Target, a polysaccharide lyase beta-sandwich domain-containing protein from Streptobacillus moniliformis: MKRLDNVAHIIKKDNILAINSWKSDKLYFDGIEINNEISLIRKVNGTNVSLTIADPNHRLSEAKIVLDGYYTSKDLPVINKNNKTIITFKLDKNGMSKTINLIKK

Starting nanobody, numbered sequentially along the chain: QVQLVESGGGLVQPGGSLRLSCAASRSISSFFQMGWYRQAPGKERESVASHLSDGGTKYADSVKGRFTISRDNAKNTVYLQMNSLKPEDTAVYYCTTLSFSGEGFSWGQGTQVTVSS

Folding the sequences together gives this model.
């Protein structure tokens, strides 16, 4: 379990990575870049990857996540460019979390 | 799925104290995060306090030094001790969890806190 100053709380255990970001600037860890104050859980099972993202304060109209490498998704369009995958999506006003299912290429 | 039930709200004068409780329908020892947020009439919800599985805590600046989050794993309960209450603390307070399962966040029904002379 690890903390990064007053920027984020990060727990990585087995196939699960959990990040609670308290900074609106970019935060990069373990192949994920986020630029919002959000909570994120990544689960990896082979090439199947899920991201669960929450913003309980509803401070965001949308979130942007950048992953190292190329992924596809059945849930929403993603942009593959320069060995990165860019995901932008809107957060539901009542939604506490949204799960995005990805497949790593 | 997790059911969360908040209690302990009420009417209190400025300077007073309240302790909110959040009972979970299953073991909280494996949750990544449990927390409290609040929503005042006509305002957006805001995070108040959070408690992580590693024991770490975070507080909104507006409540630091006055509110304390804690948990009792044996009772599957999270607490919010609120001291030195101010009228601006008036809101519905909601308990939340973020589990390592695929459920994401879960929310309670809320408990009303009113701070008024």
């Amino acid at each position: 379990m690890k903390r990064l100053d007053n920027v984020a709380h990060i727990i990585k255990k087995d196939n699960i990575l959990a990040i609670n970001s308290w900074k609106s600037d970019k935060l990069y860890f373990d192949g994920i870049e986020i630029n919002n104050e959000i909570s994120l859980i990544r689960k990896v099972n082979g090439t199947n990857v899920s991201l669960t993202i929450a913003d309980p304060n509803h401070r965001l109209s949308e979130a942007k996540i950048v992953l190292d490498g190329y992924y596809t998704s059945k849930d929403l369009p993603v942009i593959n460019k320069n060995n990165k995958t860019i995901i932008t999506f809107k957060l539901d006003k009542n939604g506490m979390s949204k799960t995005i299912n990805l497949i790593k290429k | 799925q997790v059911q969360l039930v908040e209690s302990g709200g009420g009417l209190v004068q400025p300077g007073g104290s309240l302790r909110l409780s959040c009972a979970a329908s299953r073991s909280i020892s494996s949750f990544f995060q449990m927390g409290w947020y609040r929503q005042a009439p006509g305002k957006e919800r805001e995070s108040v306090a959070s408690h992580l599985s590693d024991g770490g805590t975070k507080y909104a600046d507006s409540v630091k030094g006055r509110f304390t989050i804690s948990r009792d794993n044996a009772k599957n309960t999270v607490y919010l001790q609120m001291n030195s209450l101010k009228p601006e603390d008036t809101a519905v307070y909601y308990c939340t969890t973020l589990s390592f399962s695929g459920e994401g966040f879960s929310w309670g029904q809320g408990t009303q806190v009113t701070v008024s002379s």

However plausible they look, all structures and binding effects described here were computed, not measured.

## Design 1

F32→I + T57→H + L98→I underperformed the starting nanobody in silico, and no reliable binding mode emerged. Binder F32 had rested against target I11, A18, I19 and N20, and L98 against target I41, while T57 only grazed target R3. Isoleucine branches close to the backbone and may fit these hydrophobic sites less well, but no substitution was tested alone.

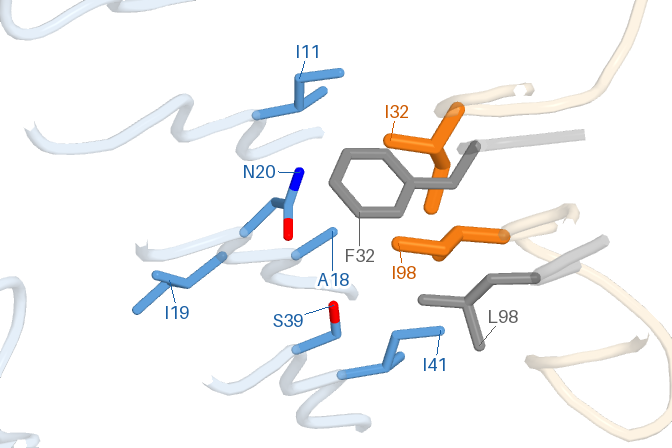
F32→I and L98→I near target I11, A18 and I41, with old side chains gray, new ones orange and target residues blue. The close-ups each come from a single predicted structure, whose polar contacts are dashed; the text follows the consensus of the predictions, so the two can differ.

## Design 2

With L52→I + T57→V + F105→L, the modelled interface improved, and this became the current lead. In CDR2, I52 kept the contact with target H9 and added N20, while V57 made no lasting contact. In CDR3, L105 gave up target S39 but retained A54, P56, M96 and the backbone hydrogen bond to S97. Binder F100 gained target I11 and lost its backbone bond to K43, and binder G102 formed one to target T52. The smaller leucine may have let the loop settle differently, though the credit cannot be divided.

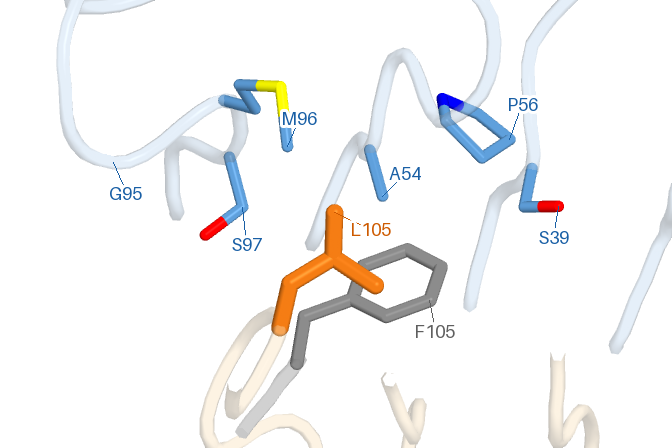
F105→L beside target S39, A54, P56, M96 and S97.

## Design 3

F32→M + G104→Q + L105→M was predicted to be strongly deleterious. Flexible methionines replaced both the F32 ring, which in the current lead also reached target I41, and the compact L105. Glutamine added bulk where glycine had skimmed target T52 and S97. Any of these could explain why the complex could not be modelled with confidence.

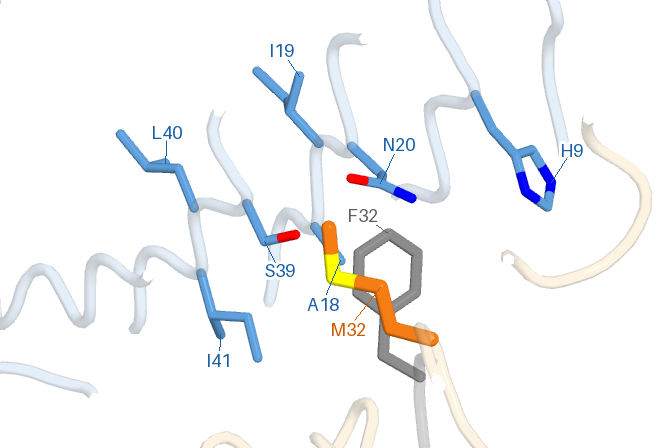
F32→M among target A18, I19, N20 and I41.

## Design 4

G56→T + K58→W + L105→I was expected to hurt badly and gave no dependable pose. Binder K58 had hydrogen-bonded to target N20 and lain against W22, and tryptophan exchanged that flexible, charged chain for a bulky ring system. The other substitutions introduced branching near target H9 and at the M96 patch.

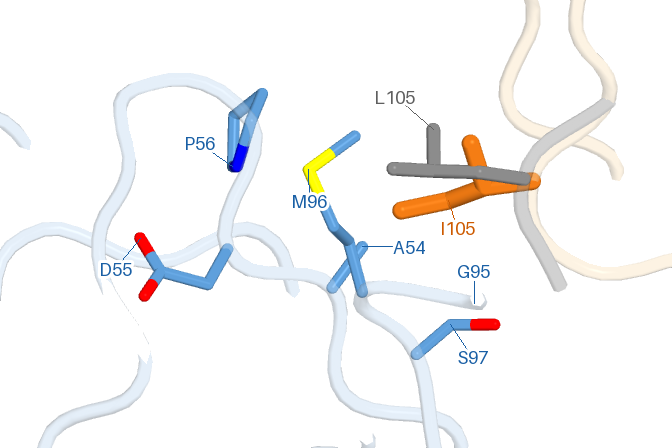
L105→I, laid onto the earlier design's pose, near target A54, P56 and M96.

## Design 5

F32→L + G56→H + S99→R fell far short of the current lead in silico, leaving the nanobody's placement uncertain. Binder S99 had only brushed target I41, a hydrophobic neighbor that seems ill suited to a large, charged arginine. The loss of the F32 ring or the added bulk near target H9 could equally be responsible.

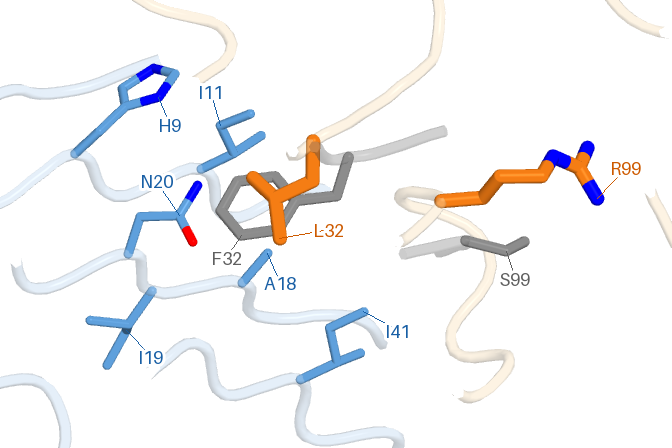
F32→L and S99→R near target I11, A18, N20 and I41.

## Design 6

Q33→R was predicted to be highly beneficial and was carried forward into the current lead. In CDR1, glutamine had hydrogen-bonded to target S39. Arginine instead bonded to target N20 and lay against P56, while binder I52 gained contact with target W22. Arginine's length and hydrogen-bonding tip probably let it link two separate parts of the target surface. No salt bridge was involved, so reach may matter more here than charge.

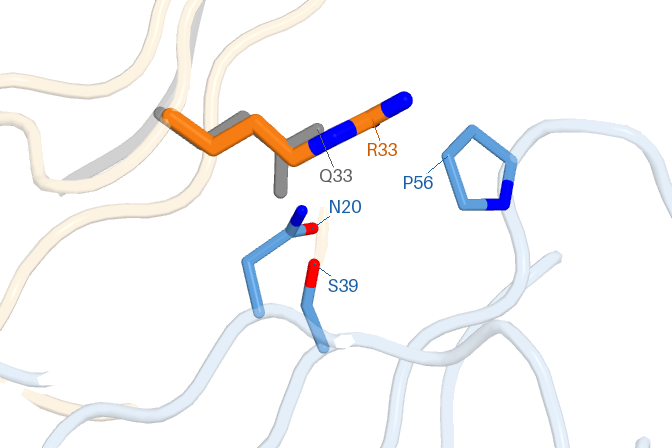
Q33→R with target N20, S39 and P56.

## Design 7

Under D54→N + F100→L + L105→I, the modelled interface deteriorated sharply, and no trustworthy pose remained. Binder D54 had touched and hydrogen-bonded to target H9, and F100 had covered target I11, K13 and A18. Leucine offers less surface than phenylalanine for that patch, but the lost charge at 54 and the reshaped side chain at 105 cloud the attribution.

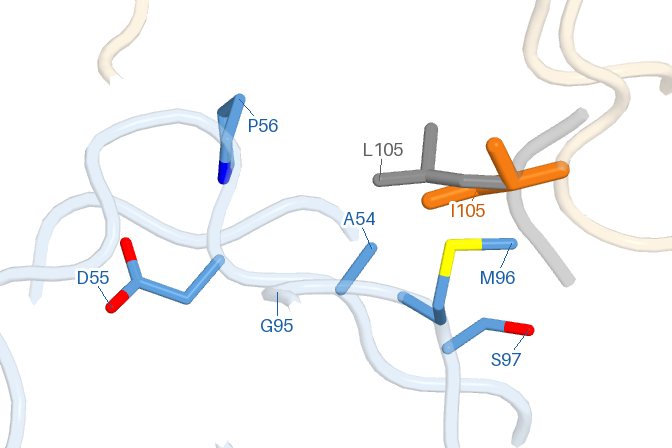
L105→I beside target A54, P56, M96 and S97.

## Design 8

I52→S + F100→I + G104→T underperformed by a wide margin in silico, with the binding mode unresolved. Serine removed most of the nonpolar side chain that had met target H9, N20 and W22. CDR3 simultaneously lost an aromatic ring and a flexible glycine, so both loops may have suffered.

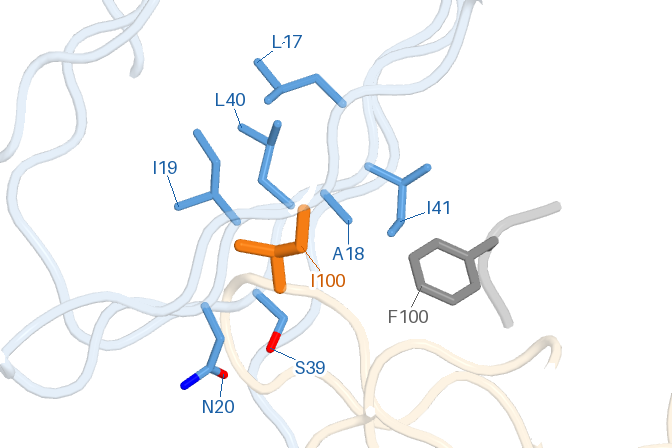
F100→I, laid onto the earlier design's pose, near target A18, I19 and I41.

## Design 9

F32→M + R33→F + L105→R was expected to hurt severely, and the nanobody found no convincing placement. Besides losing the F32 ring, the design put a residue at 33 that could not supply arginine's hydrogen bond to target N20. It also brought a charge to the nonpolar patch of target A54, P56 and M96, a likely mismatch.

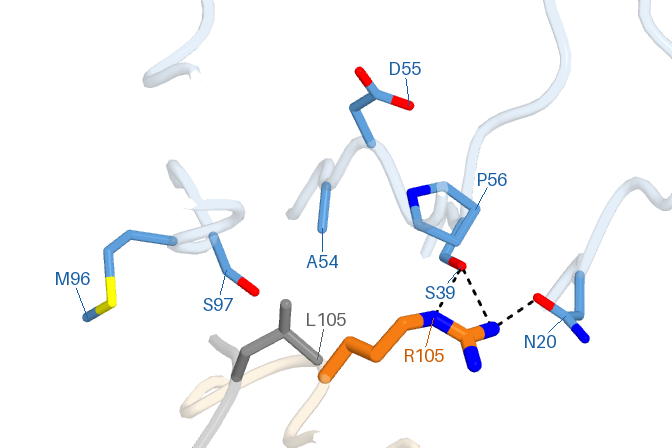
L105→R near target A54, P56, M96 and S97.

## Design 10

G104→S alone was predicted to be strongly deleterious. Glycine had lightly touched target T52 and S97, and serine did the same with M96 and S97. The larger changes lay elsewhere: binder G102 lost its backbone bond to target T52, L105 left target P56, and framework Y37 moved from target M96 to H58. New hydrogen bonds from binder R45 to target R59 and N94 did not compensate. CDR3 probably needs glycine's small size or backbone freedom here, which would also fit the designs carrying glutamine and threonine.

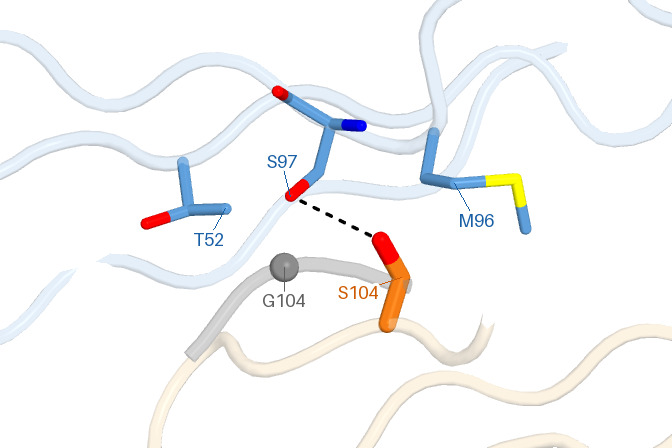
G104→S beside target T52, M96 and S97.

## Design 11

The modelled interface deteriorated greatly with I52→L + S101→T + G102→T. Binder L52 kept target H9 but lost N20 and W22. S101 and G102 had made backbone hydrogen bonds to target K43 and T52, respectively, whereas both threonines merely grazed K43. The salt bridge from binder K58 to target E37 also disappeared, as did contacts from binder Y37 and L98. Branched side chains may have distorted the tip of CDR3.

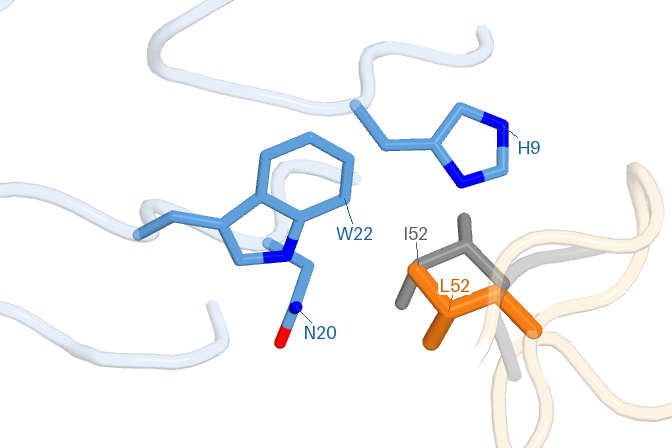
I52→L with target H9, N20 and W22.

## Design 12

S30→D was predicted to be neutral, and the current lead was kept. Neither residue made a persistent contact with the target, so the added charge apparently had nothing to pair with or repel.

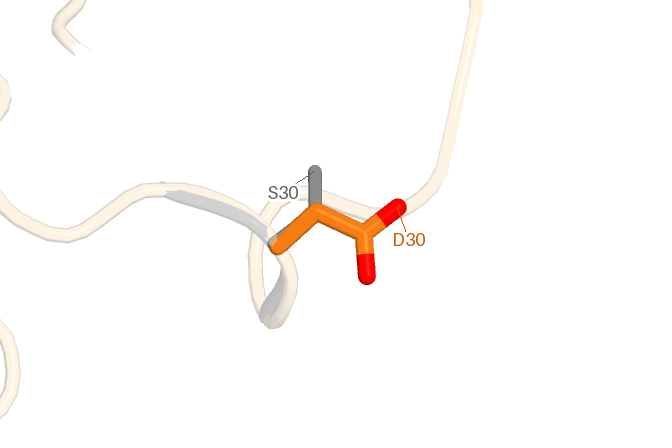
S30→D, with no target residue close enough to be drawn.

## Design 13

R33→E + I52→G + G56→R did far worse than the current lead in silico and yielded no credible complex. Glutamate shortened the side chain that had spanned target N20 and P56 and reversed its charge. Glycine removed the side chain facing target H9, N20 and W22, and arginine at the peripheral position 56 evidently did not make up for these changes.

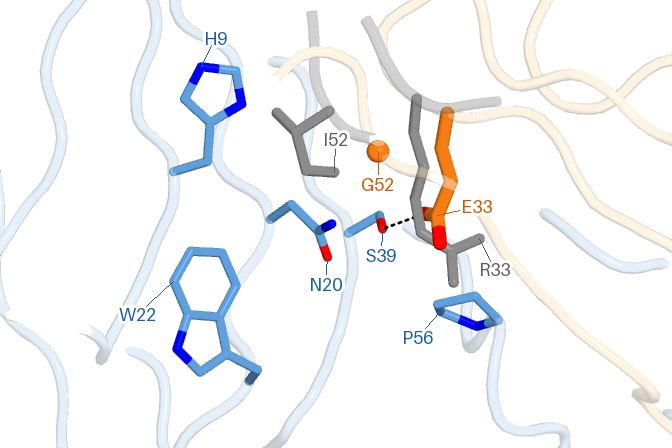
R33→E and I52→G near target H9, N20, W22 and P56.

## Design 14

I52→G + K58→Y + L105→F was expected to hurt greatly, and its pose was unreliable. Tyrosine could not reproduce lysine's salt bridge to target E37, and both binder side chains lying against target W22 were replaced. Phenylalanine at 105 had been accommodated in the starting nanobody, which makes the CDR2 substitutions the likelier cause.

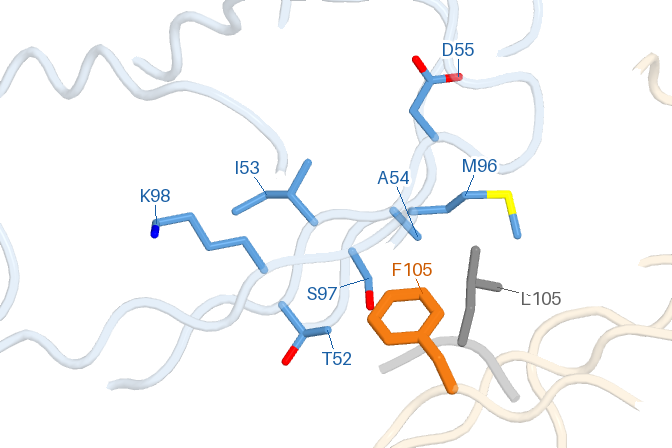
L105→F, laid onto the earlier design's pose, near target A54, M96 and S97.

## Design 15

F32→L + S50→R + G56→D was predicted to be highly deleterious, with no well-defined binding mode. Binder S50 and G56 had sat at the edge of target W22, where larger, charged residues may be hard to accommodate. The F32 ring was also removed, so the cause remained ambiguous.

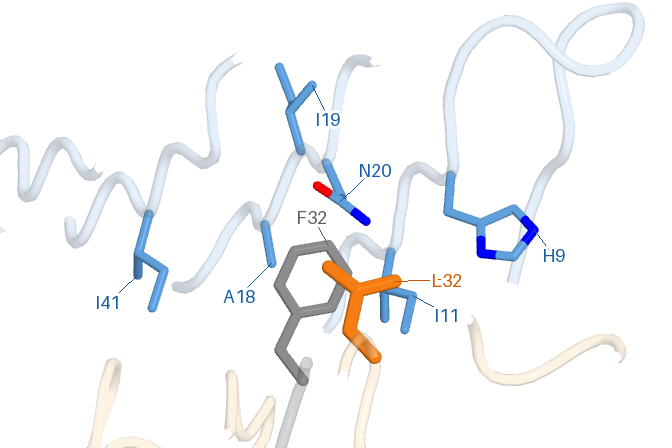
F32→L among target I11, A18, N20 and I41.

## Design 16

I28→L + S53→A + K58→R outperformed the current lead in silico and replaced it. The direct contacts explain little: position 28 stayed off the target, 53 still grazed target I11, and R58 retained lysine's contact with target W22 and salt bridge to E37. Binder Y37 now lay against target P56 and hydrogen-bonded to its backbone, while L105 lost contact with that proline. Arginine's flat, charged group may suit a tryptophan beside a glutamate, but its contribution was not isolated.

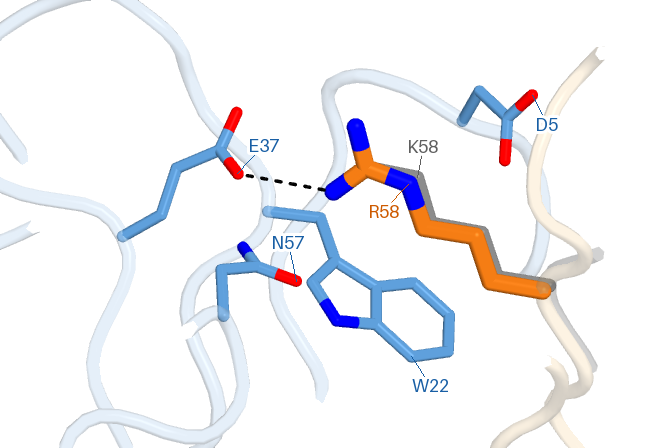
K58→R with target W22 and E37.

## Design 17

With I52→L + D54→E + G104→S, the modelled interface deteriorated markedly and the pose shifted. Binder L52 kept only target H9, the longer E54 lost aspartate's hydrogen bond to that histidine, and S104 made no lasting contact. The salt bridge to target E37 and the CDR3 backbone bonds to target T52 and S97 also vanished. Given its earlier effect alone, G104→S could account for much of the decline.

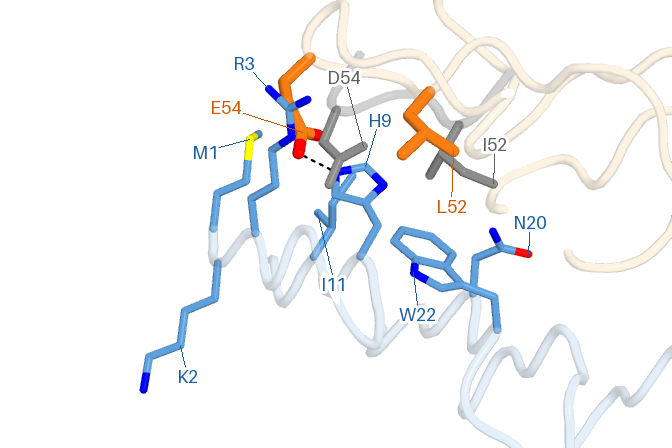
D54→E and I52→L near target K2, H9, I11, N20 and W22.

## Design 18

R58→Q + L98→I + L105→I underperformed heavily in silico. Both isoleucines preserved the leucines' contacts, including target I41, A54 and M96. Q58 stayed against target W22 but traded the E37 salt bridge for a hydrogen bond to N20, and binder I52 lost W22. The missing charge is the most visible explanation, although the isoleucines may have fitted less well against the same partners.

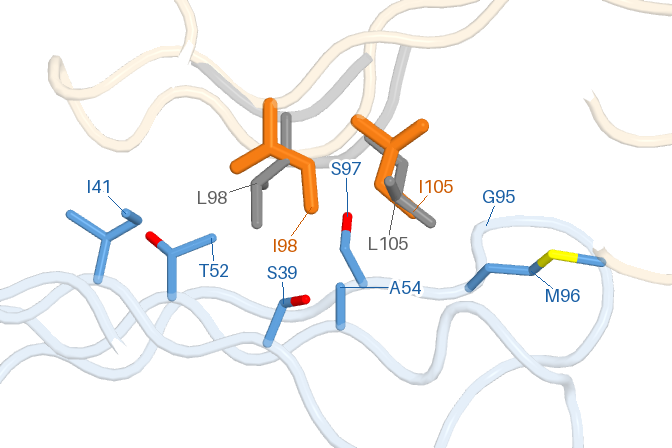
L105→I and L98→I near target I41, A54, M96 and S97.

## Design 19

D54→S was expected to make little difference and was not carried forward. Serine gave up the contact and hydrogen bond with target H9 and rested against target I11 instead. The aspartate's bond therefore appeared dispensable, or was offset by the new contact.

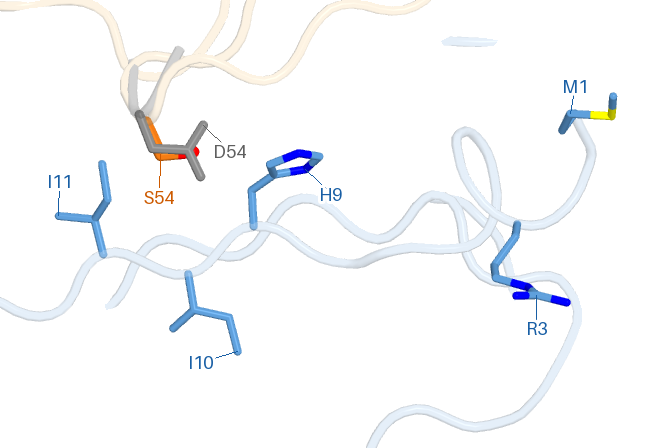
D54→S beside target H9 and I11.

## What the predictions favor

Design 16 was the best overall, with a confidently modelled interface, and it far outperformed the starting nanobody in silico. It carried I28→L + Q33→R + L52→I + S53→A + T57→V + K58→R + F105→L.

Final sequence: QVQLVESGGGLVQPGGSLRLSCAASRSLSSFFRMGWYRQAPGKERESVASHIADGGVRYADSVKGRFTISRDNAKNTVYLQMNSLKPEDTAVYYCTTLSFSGEGLSWGQGTQVTVSS

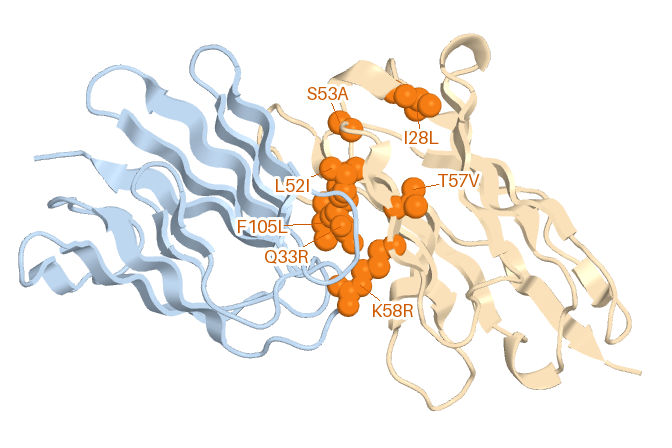
The final complex, with the target pale blue, the binder pale orange and side chains that differ from the start as orange spheres.

The predictions favor hydrophobic cover for the target's strands: binder F32 over target I11, A18, I19, N20 and I41, F100 over I11, I16 and A18, L98 against I41, and L105 against A54 and M96. Every design replacing either aromatic ring fared worse, though always with other substitutions present.

Among polar contacts, the best-supported choice is arginine at binder 33, reaching target N20 and P56, with framework Y37 also engaging that proline. The models further favor a positive side chain at binder 58 for target W22 and E37, and isoleucine at 52 against target H9, N20 and W22.

CDR3 appears to need a shape that lets binder S101, G102 and L105 form backbone hydrogen bonds with target K43, T52 and S97, respectively. The clearest thing to avoid is replacing binder G104, where even serine was predicted to be very costly. Branching at 101 and 102, shrinking 52 and removing the charge at 58 look risky on less direct evidence, whereas 30 and 54 each tolerated the substitution tested there alone.